Target: leucine-responsive regulatory protein, from bacteria.

Target sequence: MPDSIDLKLLRVLQSEPSLSVAELGERIGLSHTPCWRRLKKLEADGLISGRNVVLDADALGLHITVFCFIRLKQHDRASMEAFEEGARAHPNILQCYTMSGEQDYLLRVVAGSVKAYERLLKKDLLSLPYIGTLNSSFAMSEIKNSSILPI

Starting minibinder sequence: RETERENRENRAEMIELIREAIAVAMDADVPEEIRDKLDELVMRMLRELKAGEKNGDFESEVVRRARARFNFILFELRENNGGRFRYKVD

Folding the sequences together gives this model.
């Protein structure tokens, strides 16, 4: 389990990921070597699970996000595994969650336009196995989209 | 205060217009040329909505023009040369 120093390190790191080890240490009251040692342990333990470059999807032509709520025709293990494998394989599906309640899955899908989404819906998403219903909800205003965890 | 109220009303109308336009654009029976016009309208309105969210300014004229464009596209849809829509809107 991370101690209070580790939590402070993680808070600073997620907010200012480009800080050097020395700079990060200064922020949390450690010199370079003990800060580096804590970072390596947090990575080894999996509390730092990766590092990603954040890209501006809109500037790169991916202008819309659609949330798809899916209910399968069948709920046996084989049907669910087949659907999930299809979802994993599709590059426009950025997230897929199993859901409580009436829906089986929630997908977050990105596309360049409504027309592009309509095409991938018909060609790719509705071709995923065992779909009973699929509801598309287009995100309009993005009020907040944060990766910062409240630790 | 009146400007803030107008912005809230315009923002709400933009969102409603976009929702309506997307619903029509996703309809399987809409001709491709009409779908293209709706896609263009929706994408323009999403850009305007994003700009308004940043600067806090949602212009009535932008909303009015977009609504008029949507209504004209709907008129074209009802007069579709392909005959796929059987009902007129009065």

All structures and outcomes here were predicted by computer, and none was measured in an experiment.

## Candidate 1: D39N+L49Y+K50R

In the binder's second helix, D39 hydrogen-bonded to the backbone of target V114 and K115, L49 lay against target M140 and S141, and K50 formed a salt bridge with target D58. Predicted affinity was higher with the mutations, and this became the parent sequence.

N39 and Y49 kept the same contacts, while R50 traded the salt bridge for packing on target S141 and hydrogen bonds to the backbone of H63 and M140. Arginine's multiple hydrogen-bond donors may explain the gain, though no mutation was tested alone.

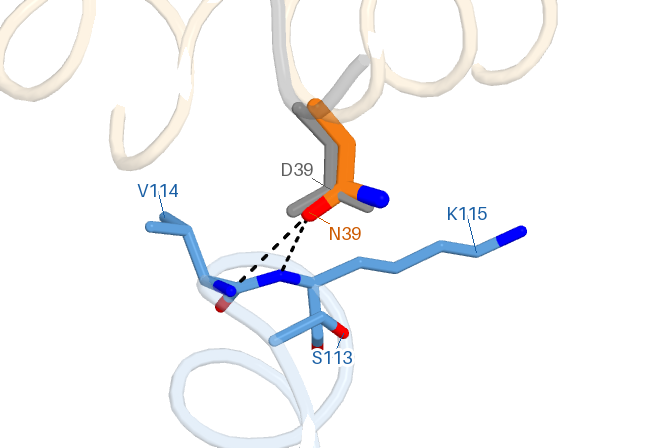
D39N beside target S113, V114 and K115, with the old side chain gray, the new one orange and target residues blue. These views use one predicted model apiece and draw its polar contacts as dashes; only those that persist from model to model count as bonds in the text.

## Candidate 2: I18N+Y49N

Binder I18, in the first helix, and Y49 both rested on target M140, with Y49 also reaching S141. Predicted binding was far weaker, and the parent sequence stayed.

The binder could no longer be placed reliably. Two small polar residues probably made a poor cover for the hydrophobic methionine.

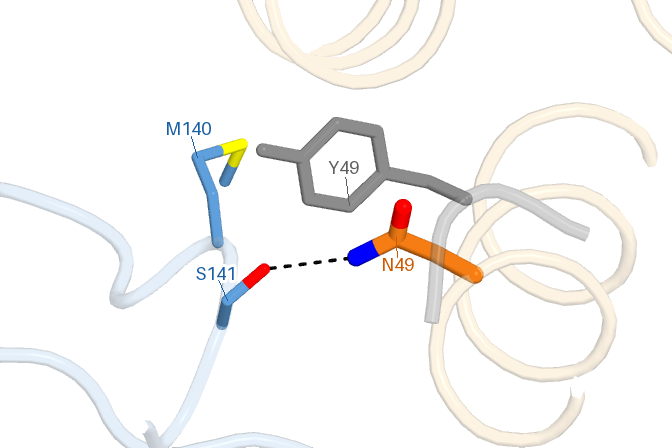
Y49N with target M140 and S141.

## Candidate 3: R19E+A25I

In the binder's first helix, R19 grazed target M140, and A25 scarcely reached target V114 and E118. This candidate was expected to be a much stronger binder and became the parent sequence.

E19 made no lasting contact, but binder I25 and I22 now packed against target V114. Binder I15 regained a contact with target M140, and binder M26 left target F138 and gained a backbone hydrogen bond with K122. Better burial of V114 is a plausible cause, although E19 may have contributed.

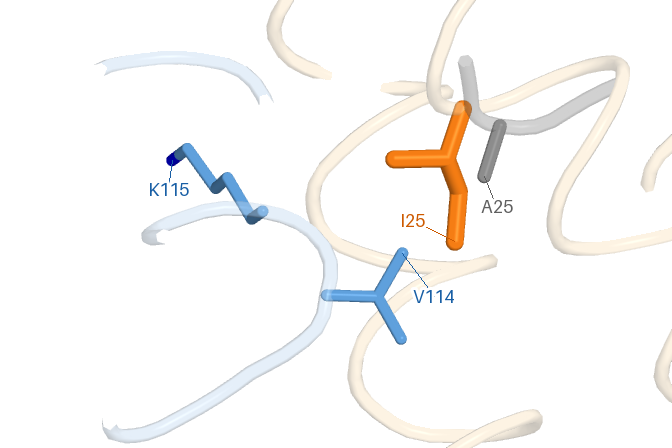
A25I with target V114 and K115.

## Candidate 4: V42W+R50K

Binder V42 sat against target V114, while R50 bonded to the backbone of target H63 and M140. The pair gave far lower predicted affinity and was dropped.

No dependable model of the complex emerged. Tryptophan may have been too bulky beside V114, and lysine may have failed to replace arginine's hydrogen bonds.

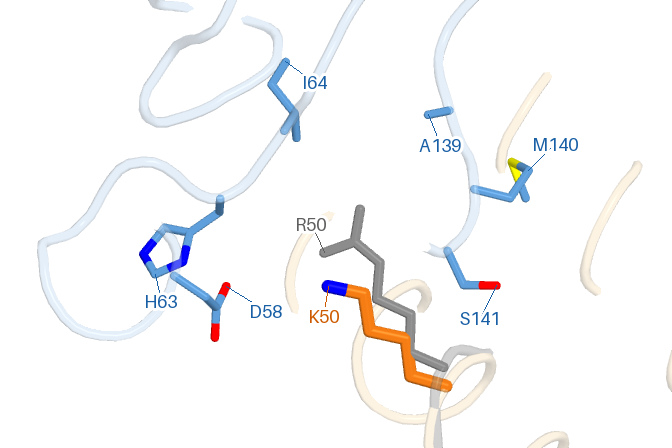
R50K with target D58, H63, I64, A139, M140 and S141.

## Candidate 5: Y49L+R50K

Two binder positions reverted to their starting residues: Y49, which lay on target M140, and R50, which held the nearby target backbone. Predicted binding was weaker, so neither reversion was kept.

L49 still touched M140, but K50 paired with target D58 in place of the backbone, apparently a poor exchange. The milder loss here suggests that V42W did additional harm in candidate 4.

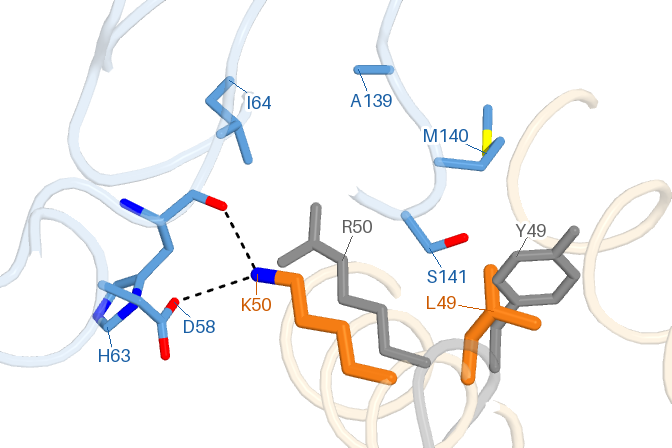
Y49L+R50K with target D58, H63, M140 and S141.

## Candidate 6: I15T+I22Q+D27Q

In the binder's first helix, I15 contacted target M140, and I22 contacted target V114 and F138. Binder D27, in a loop, brushed target K122. Predicted affinity was much lower, and the parent sequence stood.

T15 and Q22 kept their neighbours, Q27 had no stable partner, and binder E32 lost a salt bridge with target R119. Placing polar groups against hydrophobic side chains was the likely cost.

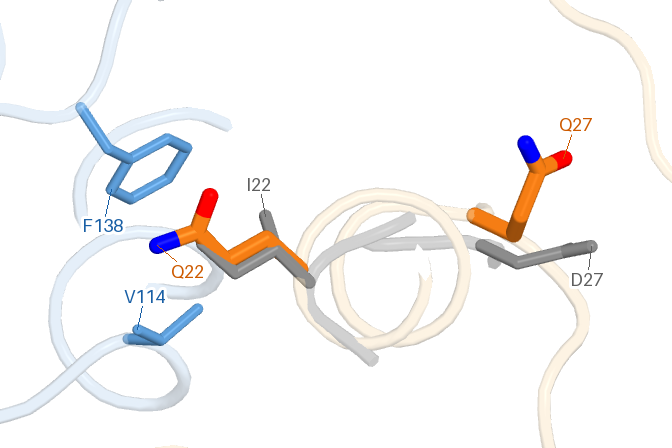
I22Q+D27Q with target V114 and F138.

## Candidate 7: R35E+R50L

Binder R35, in the second helix, formed a salt bridge with target E118, and R50 bonded to the target backbone. A far weaker binder was predicted, and it was set aside.

E35 touched target K115 but put a negative charge near E118. L50, whose side chain cannot hydrogen-bond, only skimmed target S141. Either change could account for the loss.

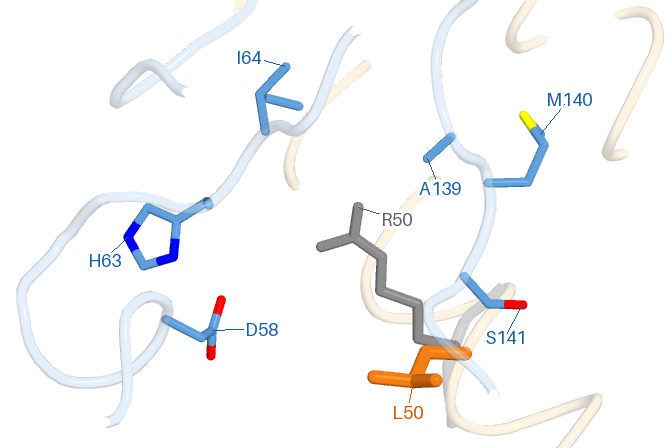
R50L with target D58, H63, M140 and S141.

## Candidate 8: D27E+N39D

Binder D27 lightly touched target K122, and N39 bonded to the backbone of target V114 and K115. Predicted affinity was about the same, leaving the parent sequence in place.

E27 remained peripheral. D39 kept both backbone bonds and added a hydrogen bond to target S113. Either short polar residue seemed to fit, suggesting that candidate 1 owed more to positions 49 and 50.

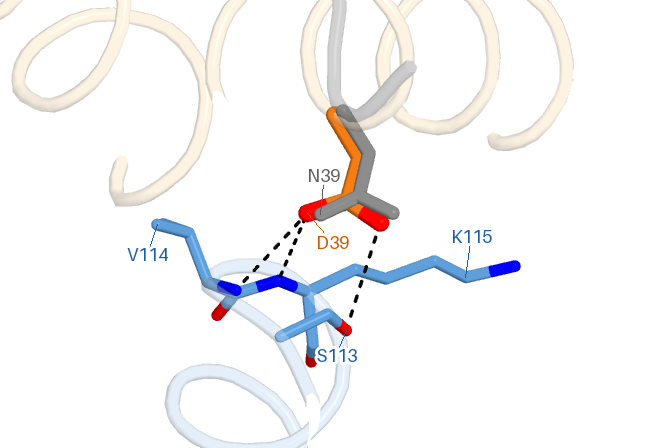
N39D with target S113, V114 and K115.

## Candidate 9: E20L+R35K

Binder E20, in the first helix, had no regular target contact, while R35 paired with target E118. Predicted binding was stronger, making this the new parent sequence.

L20 also stayed off the target. K35 kept the salt bridge and, along with binder I25, now packed against target K115, though it sat near the like charge of target K122. The added packing may have helped, but an indirect effect of L20 cannot be excluded.

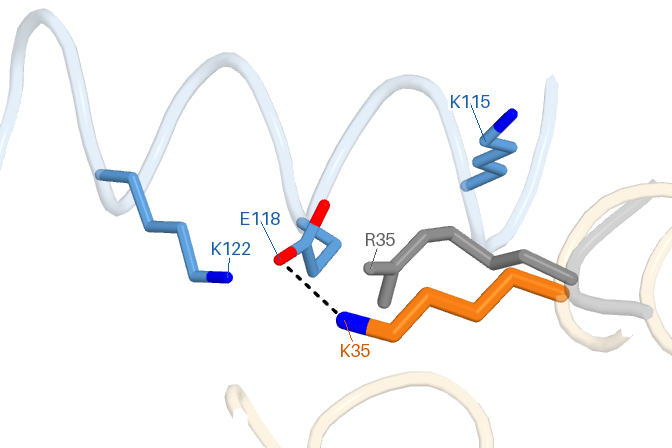
R35K with target K115, E118 and K122.

## Candidate 10: E32D+E53V

In the binder's second helix, E32 paired with target K115 while lying near the negative E118, and E53 grazed target S141 and I143. Predicted binding hardly changed, and the parent sequence was retained.

D32 kept the salt bridge without the close like charge, V53 remained marginal, and binder R50 added a bond to the backbone of target A139. These apparent improvements brought no clear benefit.

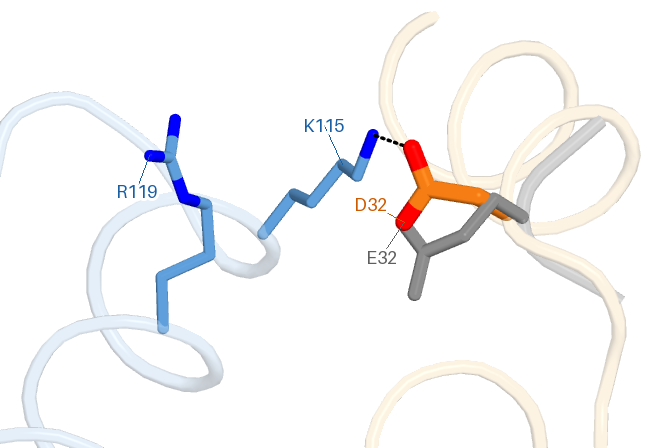
E32D with target K115 and R119.

## Candidate 11: E53V+R78A

Binder E53 only just reached target S141 and I143, and R78, in the third helix, had no persistent contact. With predicted affinity essentially level, neither mutation was carried forward.

The contacts were unchanged, so both positions probably mattered little to the interface.

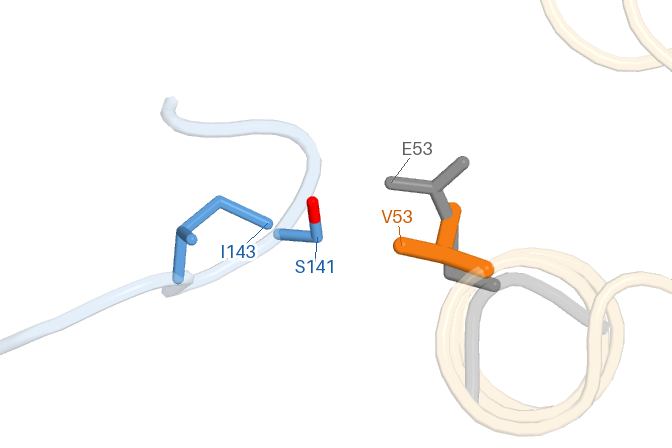
E53V with target S141 and I143.

## Candidate 12: M26L+N39Q

Binder M26, at the end of the first helix, lay against target Y117, E118 and F138, while N39 held the backbone of target V114 and K115. The candidate was expected to be a much weaker binder and was discarded.

L26 lost Y117. Q39 kept its hydrogen bonds, but binder V42 and M43 lost target V114 and S113, respectively. Leucine may have lacked methionine's reach, or the longer glutamine may have displaced the second helix.

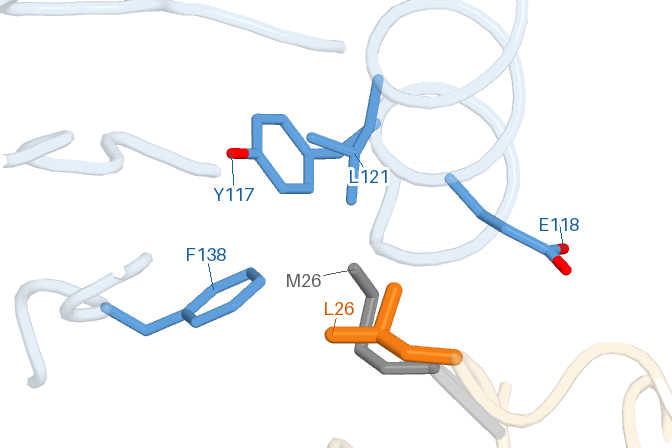
M26L with target Y117, E118, L121 and F138.

## Candidate 13: I18K+N39Q

Binder I18 rested on target M140, and N39 bonded to the target backbone at V114 and K115. Predicted affinity was far lower, so the parent sequence remained.

The binder's placement was too uncertain to read contacts. Burying lysine against methionine was probably costly, although N39Q had now appeared in two large losses.

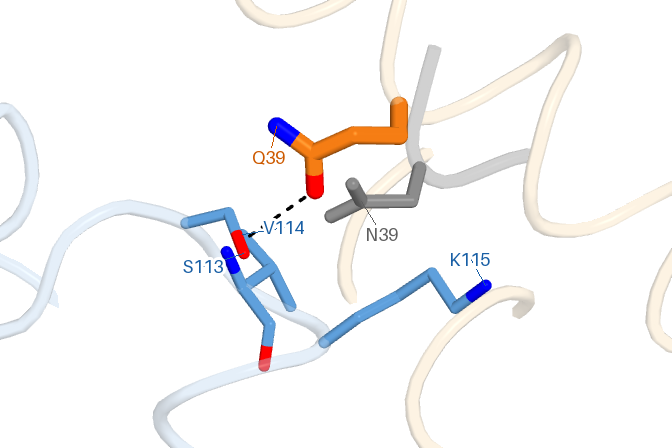
N39Q with target S113, V114 and K115.

## Candidate 14: I15W+R50L

Binder I15 touched target M140, and R50 bonded to the backbone of target H63 and M140. Much weaker predicted binding ruled this pair out.

W15 still met M140 and L50 met target S141, but the backbone bonds vanished and binder Y49 left M140. Losing arginine is a likely cause, as in candidate 7, and tryptophan's bulk may have added to it.

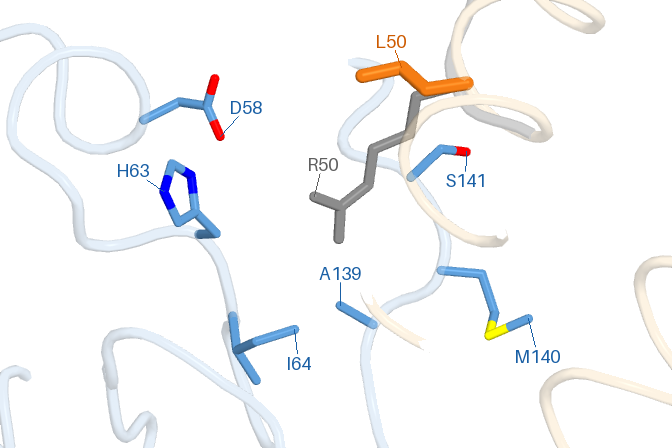
R50L with target D58, H63, M140 and S141.

## Candidate 15: I22A+A28G

Binder I22 spanned target V114 and F138, while A28, in a binder loop, brushed target K122. Predicted affinity was lower, and the mutations were not kept.

A22 reached only F138, and G28 stayed peripheral. Alanine probably left V114 less covered, and glycine may have loosened the loop.

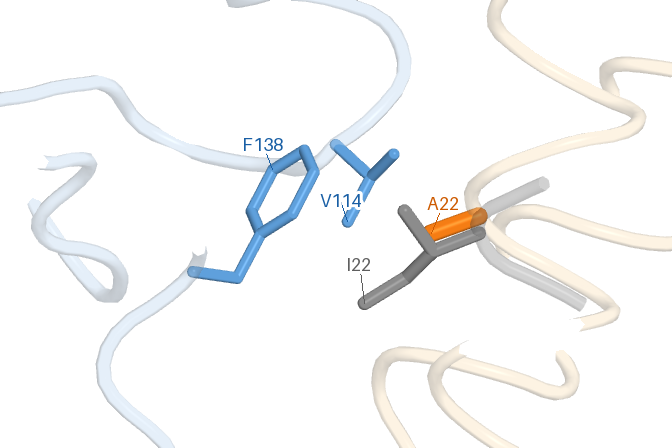
I22A with target V114 and F138.

## Candidate 16: I22L+K35R

Binder I22 contacted target V114 and F138, and K35 lay along target K115 while pairing with E118. Predicted binding was far weaker than for the parent sequence, which was kept.

L22 retained both partners and R35 retained the salt bridge. However, binder positions 25 and 35 no longer packed against K115, and binder V42 lost V114. Reversing R35K may explain part of the loss, with leucine's different branching perhaps disturbing the fit further.

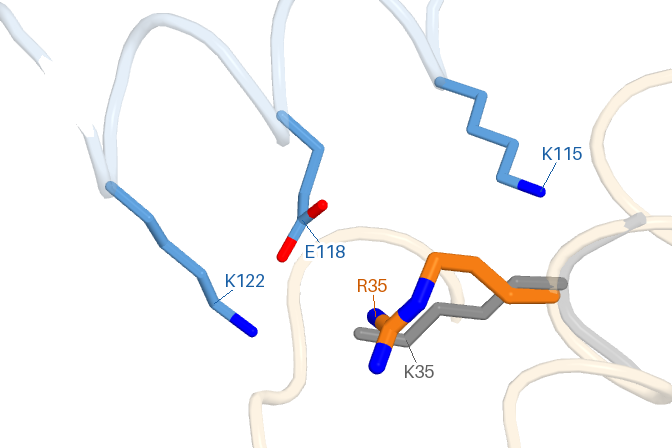
K35R with target K115, E118 and K122.

## Candidate 17: E32Y+M43W

Binder E32 formed a salt bridge with target K115, and M43, in the second helix, nestled against target H63, I64 and S113. Predicted affinity was much lower, and the pair was rejected.

Y32 touched K115 without pairing charges, W43 reached only H63, and binder V42 lost target V114. Both the missing charge and a rigid ring in place of flexible methionine could have hurt.

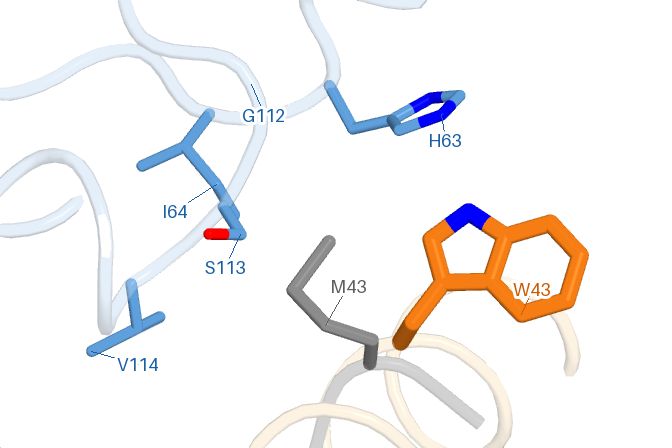
M43W with target H63, I64, G112, S113 and V114.

## The resulting design

Candidate 9 was the best overall, carrying R19E+E20L+A25I+R35K+D39N+L49Y+K50R. Its interface was modelled with confidence, and its predicted affinity was far higher than that of the starting design.

Final sequence: RETERENRENRAEMIELIELAIAVIMDADVPEEIKDKLNELVMRMLREYRAGEKNGDFESEVVRRARARFNFILFELRENNGGRFRYKVD

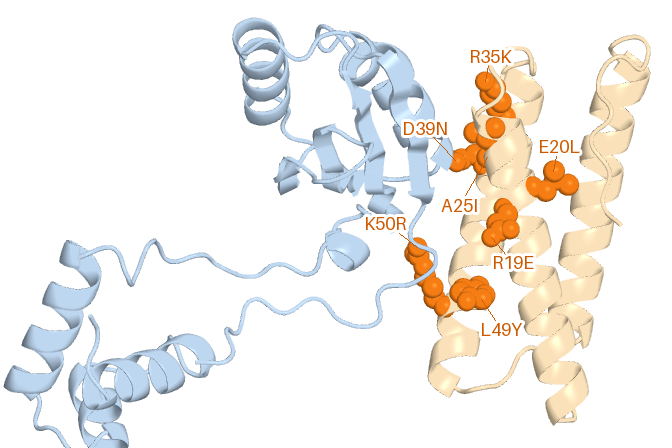
The final complex, with the target pale blue, the binder pale orange and side chains that differ from the start as orange spheres.

## What this target wants from a binder

The predictions favored hydrophobic cover over two patches: binder I15, I18 and Y49 around target M140, and binder I22, I25, M26 and V42 over target V114, Y117 and F138. Binder M43 added a flexible contact with target H63, I64 and S113. Because mutations always came in groups, these individual preferences are inferences.

For polar contacts, the favored binder had arginine at 50 to bond to the backbone of target H63 and M140, and asparagine or aspartate at 39 for that of V114 and K115. Acidic residues at binder 32 and the unvaried 36 paired with target K115, and lysine at binder 35 paired with target E118. Binder positions 53 and 78 tolerated the substitutions tried.

The predictions disfavored candidates with polar residues at binder 15, 18 or 22, asparagine at 49, tryptophan at 15, 42 or 43, glutamate at 35, or lysine or leucine at 50. Even the conservative I22L, M26L and N39Q appeared only in candidates with much weaker predicted binding, so side-chain length and shape probably mattered alongside chemical class.